Substitutions in a minibinder against an Aquificales ATP synthase subunit

The target was an ATP synthase F1 complex delta/epsilon subunit N-terminal domain-containing protein from Aquificales.

Target sequence, possibly one domain of the protein: MRYLELKLITPELEKSLRIKFISLEDKLGSFSIFPNHTKFITELIRSIGHFIDERNDFFYIAHDHGFLKVEKNVVLIVTRAVVIGKSVEELKEELNEKLKRITTYERDLRKSIETFEKVILKRLAEIEKGE

Starting binder: MSKKTKEDILDLIVDFAFERAKERGMSKEELLESAKTTLKILLAKFANENFDDEEVDELIEELYEKLKNSEEFKEYL

Every complex was modeled, and every binding outcome is a prediction from those models, not a measurement.

1. After F16Y, A44K and K45M, the binder showed a predicted gain in affinity over the starting design. In helix 1, Y16 retained the phenylalanine's contacts with target I41 and F67 and added a hydrogen bond to target E43. In helix 2, K45 had only grazed target R80 and E106, whereas M45 lay against F67, V78, T79 and R80, plausibly a better setting for an uncharged chain. K44 gave up alanine's contact with target L109. The pose shifted, and no single substitution could be credited. This candidate became the parent, the design on which further substitutions were made.

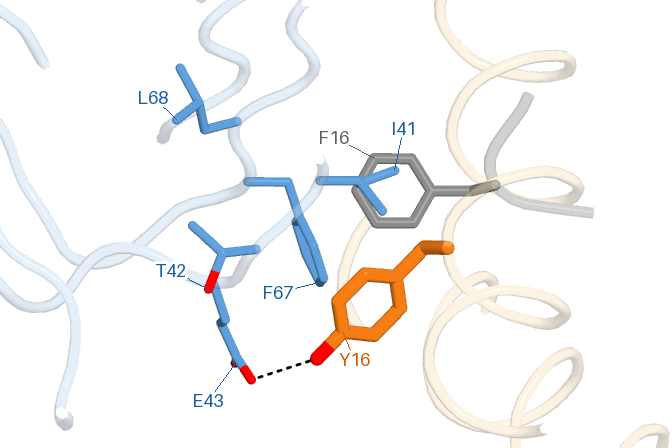
F16Y with target I41, T42, E43, F67 and L68, showing the old side chain in gray, the new one in orange and target residues in blue. Each close-up shows one of several predicted models, with close polar atoms joined by dashes; the discussion ignores those that don't recur across predictions.

2. In simulations, the D11W, L39I and A47S variant was predicted to bind far less favorably than the parent. No reliable pose emerged. Binder D11 and L39 had been marginal to the interface, while loop residue A47 had touched target I113. A polar serine may have suited that neighbor poorly, but the cause was unresolved.

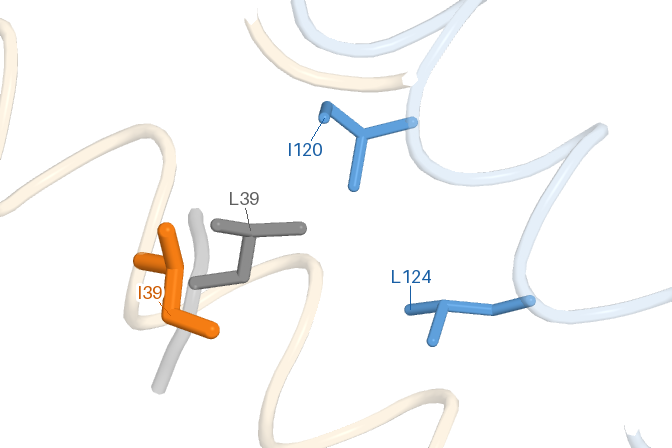
L39I, overlaid on the parent's pose, with target I120 and L124.

3. The binder was altered by K28G, L43M and L67Y, and its predicted grip loosened sharply. The complex could not be modeled with confidence. Of these binder positions, only L43 had made steady contact, against target F116 and I120. Disturbing that hydrophobic contact was one possible cause, and weakening the binder's own fold was another.

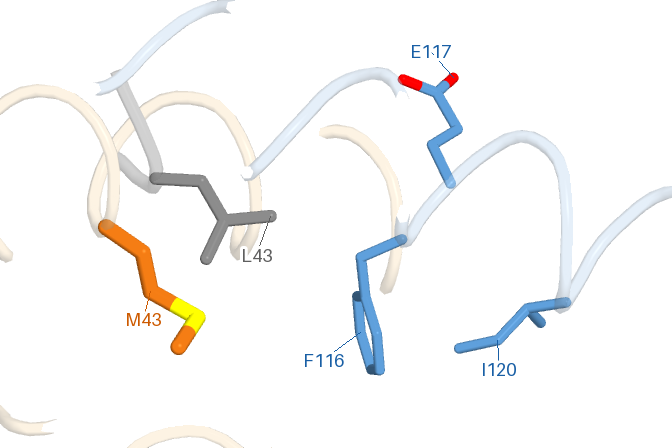
L43M with target F116, E117 and I120.

4. T5V and K40L brought a gain in predicted affinity over the parent. In helix 1, V5 stayed against target I9 and E14 without threonine's hydrogen bond to E14. In helix 2, L40 retained the contact with target E117 and also reached I120, while binder K44 formed a salt bridge with E117. Binder L12 gained target I41 but lost L76. Added hydrophobic contact may have outweighed the lost hydrogen bond. Both substitutions were carried forward.

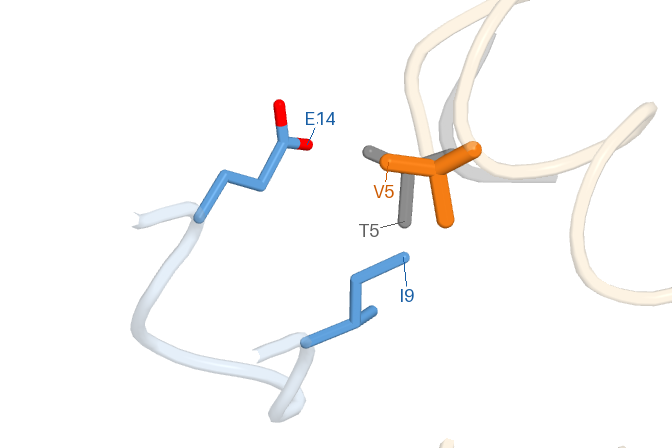
T5V with target I9 and E14.

5. The D15Y and E19W variant was computed to bind far less favorably than the parent. It had no dependable pose. In helix 1, D15 had formed salt bridges with target K39 and K69, and E19 had rested against target I41. Tyrosine could not supply that charge pairing, and two bulky rings may also have crowded the site.

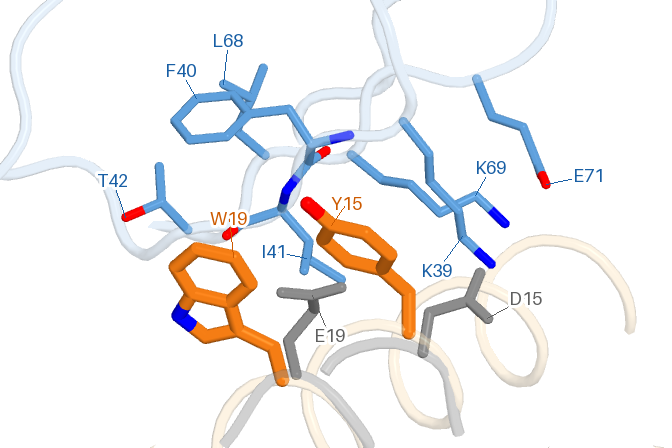
D15Y and E19W, overlaid on the parent's pose, with target K39, I41, K69 and E71.

6. With L43M and A47K, the binder's computed hold on the target weakened greatly. Binder L43 had contacted target F116 and I120, and A47 had also met F116. In the shifted pose, M43 had no consistent partner and K47 only brushed target Y105. The salt bridge from binder K44 disappeared too. The result suggested that this hydrophobic patch on the target helix helped hold the binder in place.

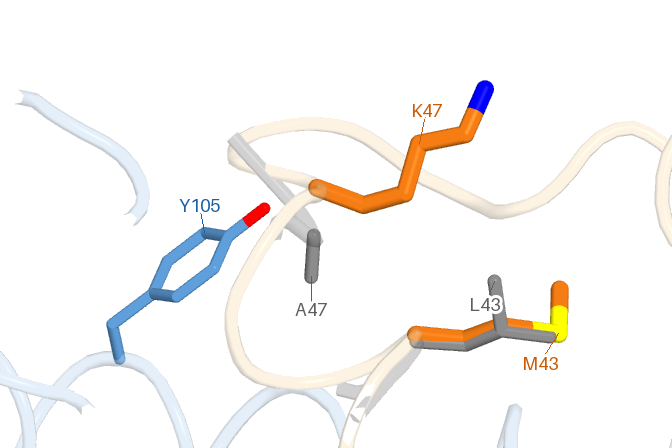
A47K and L43M with target Y105, the parent being overlaid on the candidate's pose.

7. After L12V and K44G, the binder showed a predicted loss in affinity relative to the parent. Binder L12 had reached target I41, F67 and V78, while the shorter valine met F67 and K69. Glycine removed position 44's contact with target I113 and its salt bridge to E117. The pose moved, and binder L40 and L43 lost target I120 and F116, respectively. Either substitution could have been responsible.

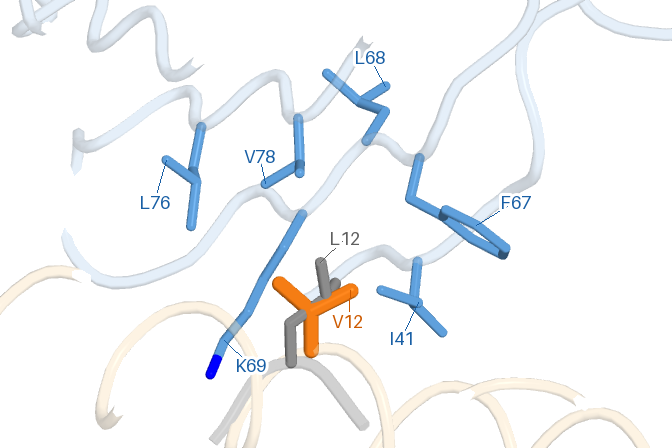
L12V with target I41, F67, K69, L76 and V78.

8. In simulations, the K44M and Y64W variant was predicted to bind less favorably than the parent. M44 lost lysine's contacts with target I113 and E117. In helix 3, Y64 had lain against target L124 and I127 and hydrogen-bonded to E128, whereas W64 made no lasting contact. The pose shifted, and the loss of contacts along this part of the target may have explained the decline.

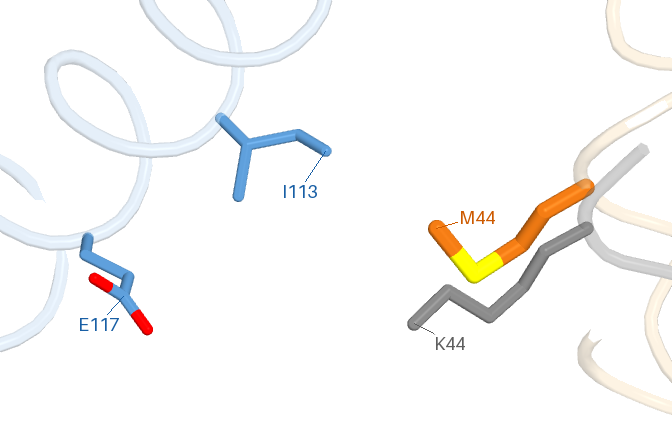
K44M with target I113 and E117.

9. The binder was altered by L12D and D15Y, which greatly loosened its predicted grip. No trustworthy pose was found. The pair put a charge where binder L12 had met hydrophobic target I41, F67 and V78, and removed the charge that had paired with target K39 and K69. Both changes appeared to oppose the local chemistry.

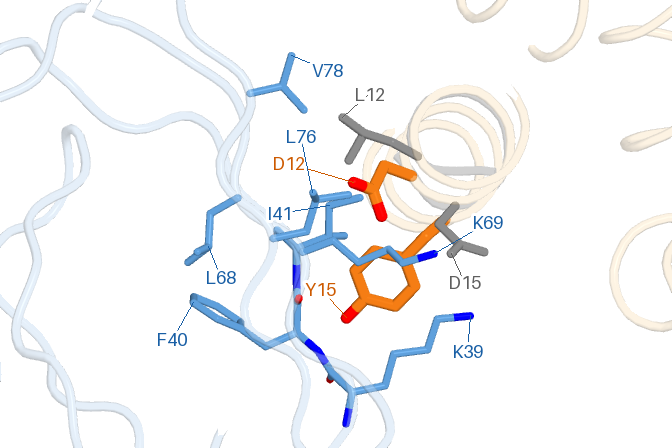
L12D and D15Y, overlaid on the parent's pose, with target K39, I41, K69, L76 and V78.

10. L39D and A47K caused a large loss in predicted affinity relative to the parent. The binder's placement became uncertain. Its L39 had only skimmed target L124, so aspartate may have done more harm to helix 2 than to any contact. Lysine at 47, as in candidate 6, replaced a small nonpolar residue beside target F116 with a long charged one, although it was never tested alone.

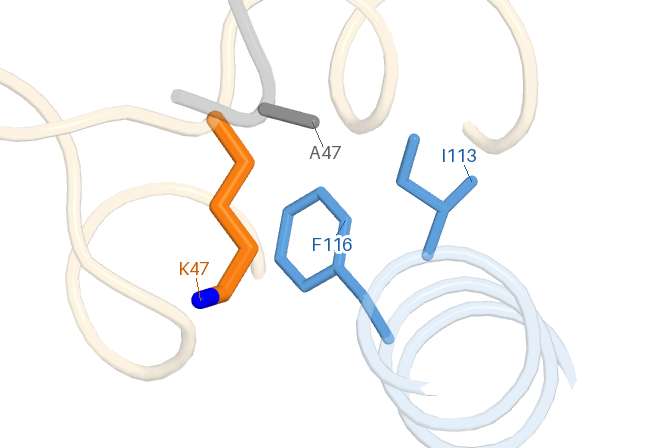
A47K, overlaid on the parent's pose, with target I113 and F116.

11. In complex with the target, the E19F and I60E variant was predicted to bind less favorably than the parent. F19 touched target I41, as glutamate had. In helix 3, I60 had contacted target R123, L124 and I127, but E60 engaged none of them. The pose shifted, and binder L40 and L43 lost target I120 and F116. The charge at a largely hydrophobic contact was the likelier cause.

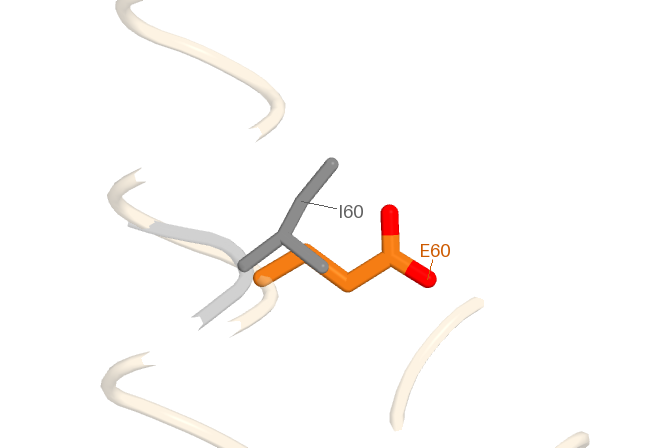
I60E, with the parent overlaid on the candidate's pose and no target residue near enough to draw.

12. With L42I and K44G, the binder's predicted grip tightened. In helix 2, I42 contacted target F67 as leucine had, and G44 again gave up target I113 and the E117 salt bridge, which was evidently dispensable here. Binder M45 gained target F67, L12 exchanged target V78 for L76, and L43 lost target I120. A better fit around F67 was possible, but the contacts did not clearly explain the gain. Since K44G also appeared in candidate 7, its accompanying substitution seemed to matter. This candidate became the parent.

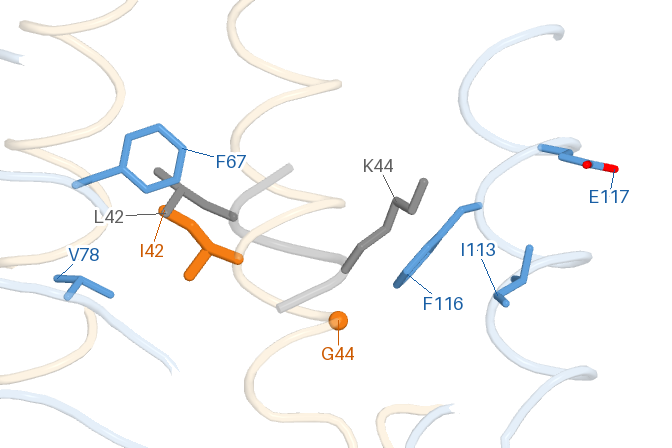
K44G and L42I with target F67, V78, I113, F116 and E117.

13. After I41A and I42R, the binder showed a steep fall in predicted affinity relative to the parent. No convincing pose remained. Binder I42 had rested on target F67, which binder I41 had touched lightly. Shortening one side chain and charging the other probably spoiled the nonpolar surface facing that ring.

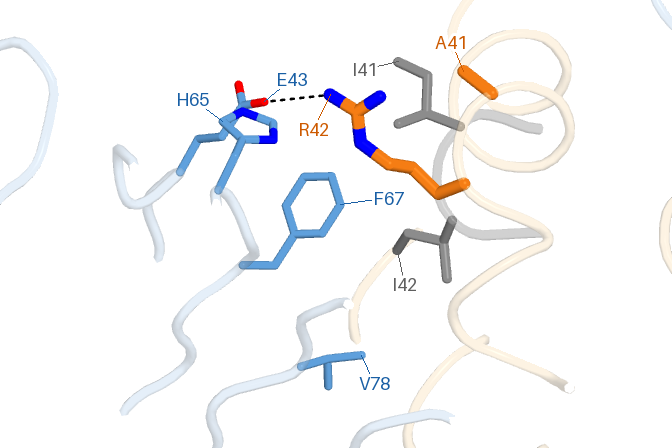
I42R and I41A with target E43, H65, F67 and V78.

14. In simulations, the L12V, E19H and M45L variant was predicted to bind far less favorably than the parent. V12 kept target F67, K69 and L76 but lost I41, which H19 touched as glutamate had. L45 retained target R80 but lost methionine's contacts with F67 and T79. The pose also moved. Both shorter side chains appeared to cover less of the target's strands.

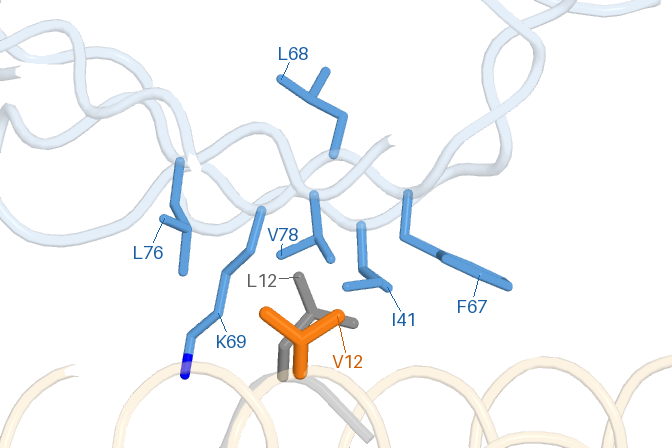
L12V with target I41, F67, K69, L76 and V78.

15. The binder was altered by E19H, I41T and M45L, and its modeled grip loosened markedly. H19 remained against target I41, while binder T41 lost isoleucine's light contact with target F67. L45 met target T79 and R80 but again missed F67, consistent with a need for methionine's reach. Binder L12 also lost target I41. E19H was shared with candidate 14, so M45L could not be singled out.

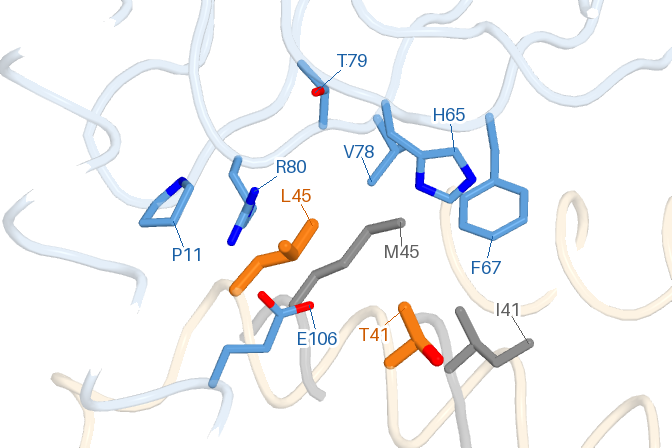
M45L and I41T with target F67, V78, T79 and R80.

16. S2H, L12V and E33F produced a large loss in predicted affinity relative to the parent. H2, like serine, only grazed target E14, and V12 again missed target I41. In helix 2, E33 had had no steady partner, whereas F33 reached target F116, E117 and I120. The pose shifted, and binder V56 lost target F116. The new aromatic contact may have come at the cost of the existing arrangement.

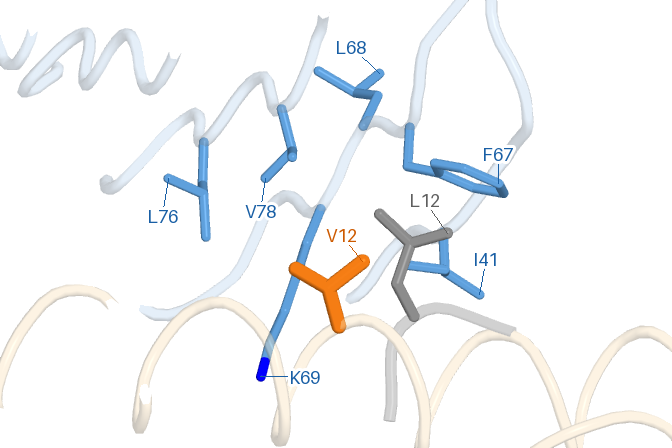
L12V with target I41, F67, K69, L76 and V78.

17. The E19K and L43I variant was computed to bind about as favorably as the parent. K19 kept the contact with target I41 and added a hydrogen bond to its backbone. I43 lost leucine's contact with target F116, as did binder V56, while binder L40 and I41 gained target I113 in a shifted pose. These changes may have offset one another, and the parent was retained.

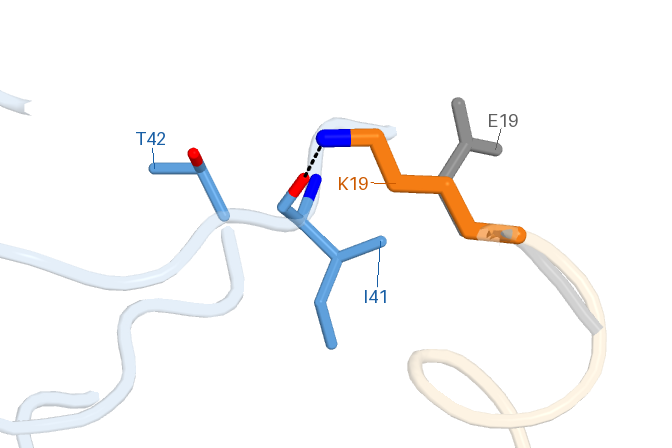
E19K with target I41 and T42, the parent being overlaid on the candidate's pose.

18. With K36E, I42L and F46M, the binder's predicted hold weakened greatly. Binder position 36 had no steady contact before or after. L42 met target F67 and added V78, reversing a substitution from candidate 12. In the loop, F46 had covered target I9, T10 and P11, but M46 lost I9. The pose moved, and binder V56 lost target F116. The broad ring may have fitted better than methionine, though its effect was not isolated.

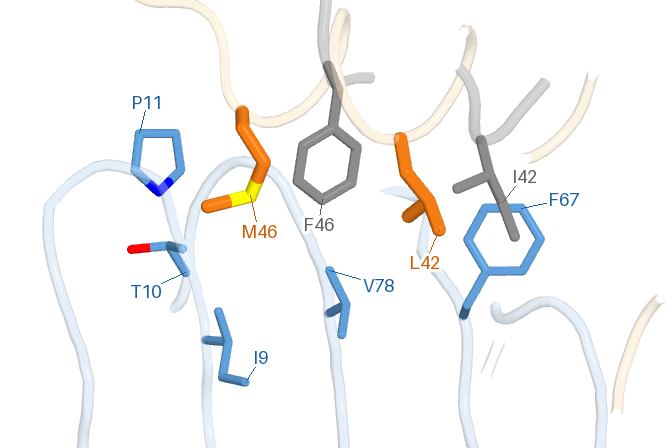
F46M and I42L with target I9, T10, P11, F67 and V78.

19. After I9L and Y16P, the binder showed a severe predicted loss in affinity relative to the parent. It could not be placed reliably. Binder I9 had made only slight contact with target I9 and V78. Proline removed the ring that had met target I41 and F67 and the hydroxyl that had bonded to E43, and it probably distorted helix 1 as well.

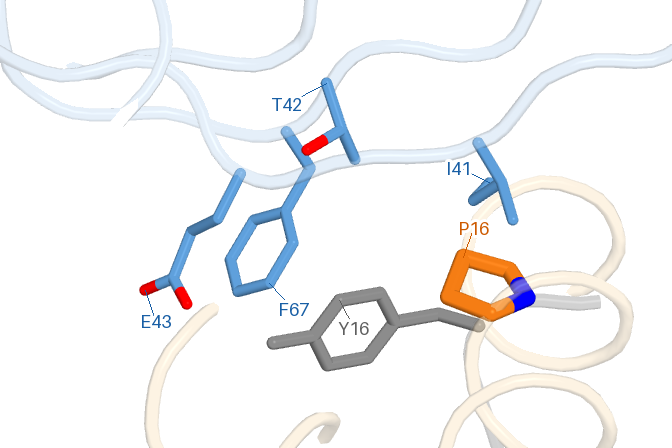
Y16P, overlaid on the parent's pose, with target I41, T42, E43 and F67.

Candidate 12 was the best design overall. It differed from the start by T5V, F16Y, K40L, L42I, A44G and K45M, had a confidently modeled interface, and was predicted to bind far better.

Final binder: MSKKVKEDILDLIVDYAFERAKERGMSKEELLESAKTTLLIILGMFANENFDDEEVDELIEELYEKLKNSEEFKEYL

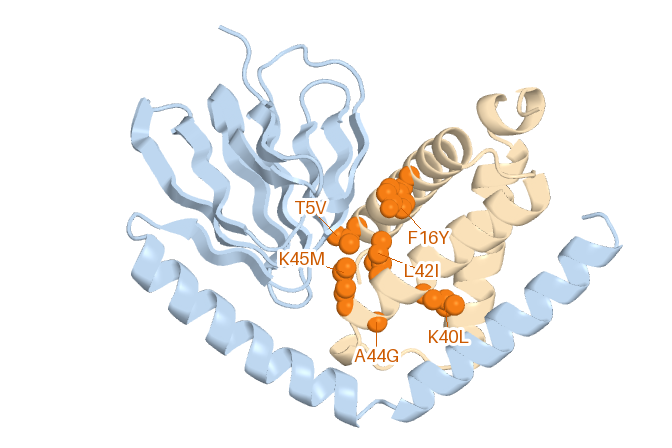
The final complex, with the target in pale blue, the binder in pale orange and side chains that differ from the start as orange spheres.

The predictions favored hydrophobic coverage of the target's strands around F67 and I41, provided by binder L12, Y16, I42 and M45, with T38 alongside. The preferred side chains were a full-length leucine at 12, an aromatic able to hydrogen-bond to target E43 at 16, a branched nonpolar residue at 42 and a long uncharged one at 45. Binder D15 supplied a negative charge for target K39 and K69, while V5 and F46 covered the region around target I9. On the target helix, the models favored nonpolar contact with F116 from binder L40, L43 and V56, and a small residue at 47, near target L109. Binder position 44 did not need a salt bridge.

Because substitutions were always combined, the cautions remained inferences. The predictions disfavored designs with charges at binder positions 12, 39, 42, 47 or 60, shorter side chains at 12 or 45, methionine at 43 or 46, tyrosine in place of D15, or proline within helix 1.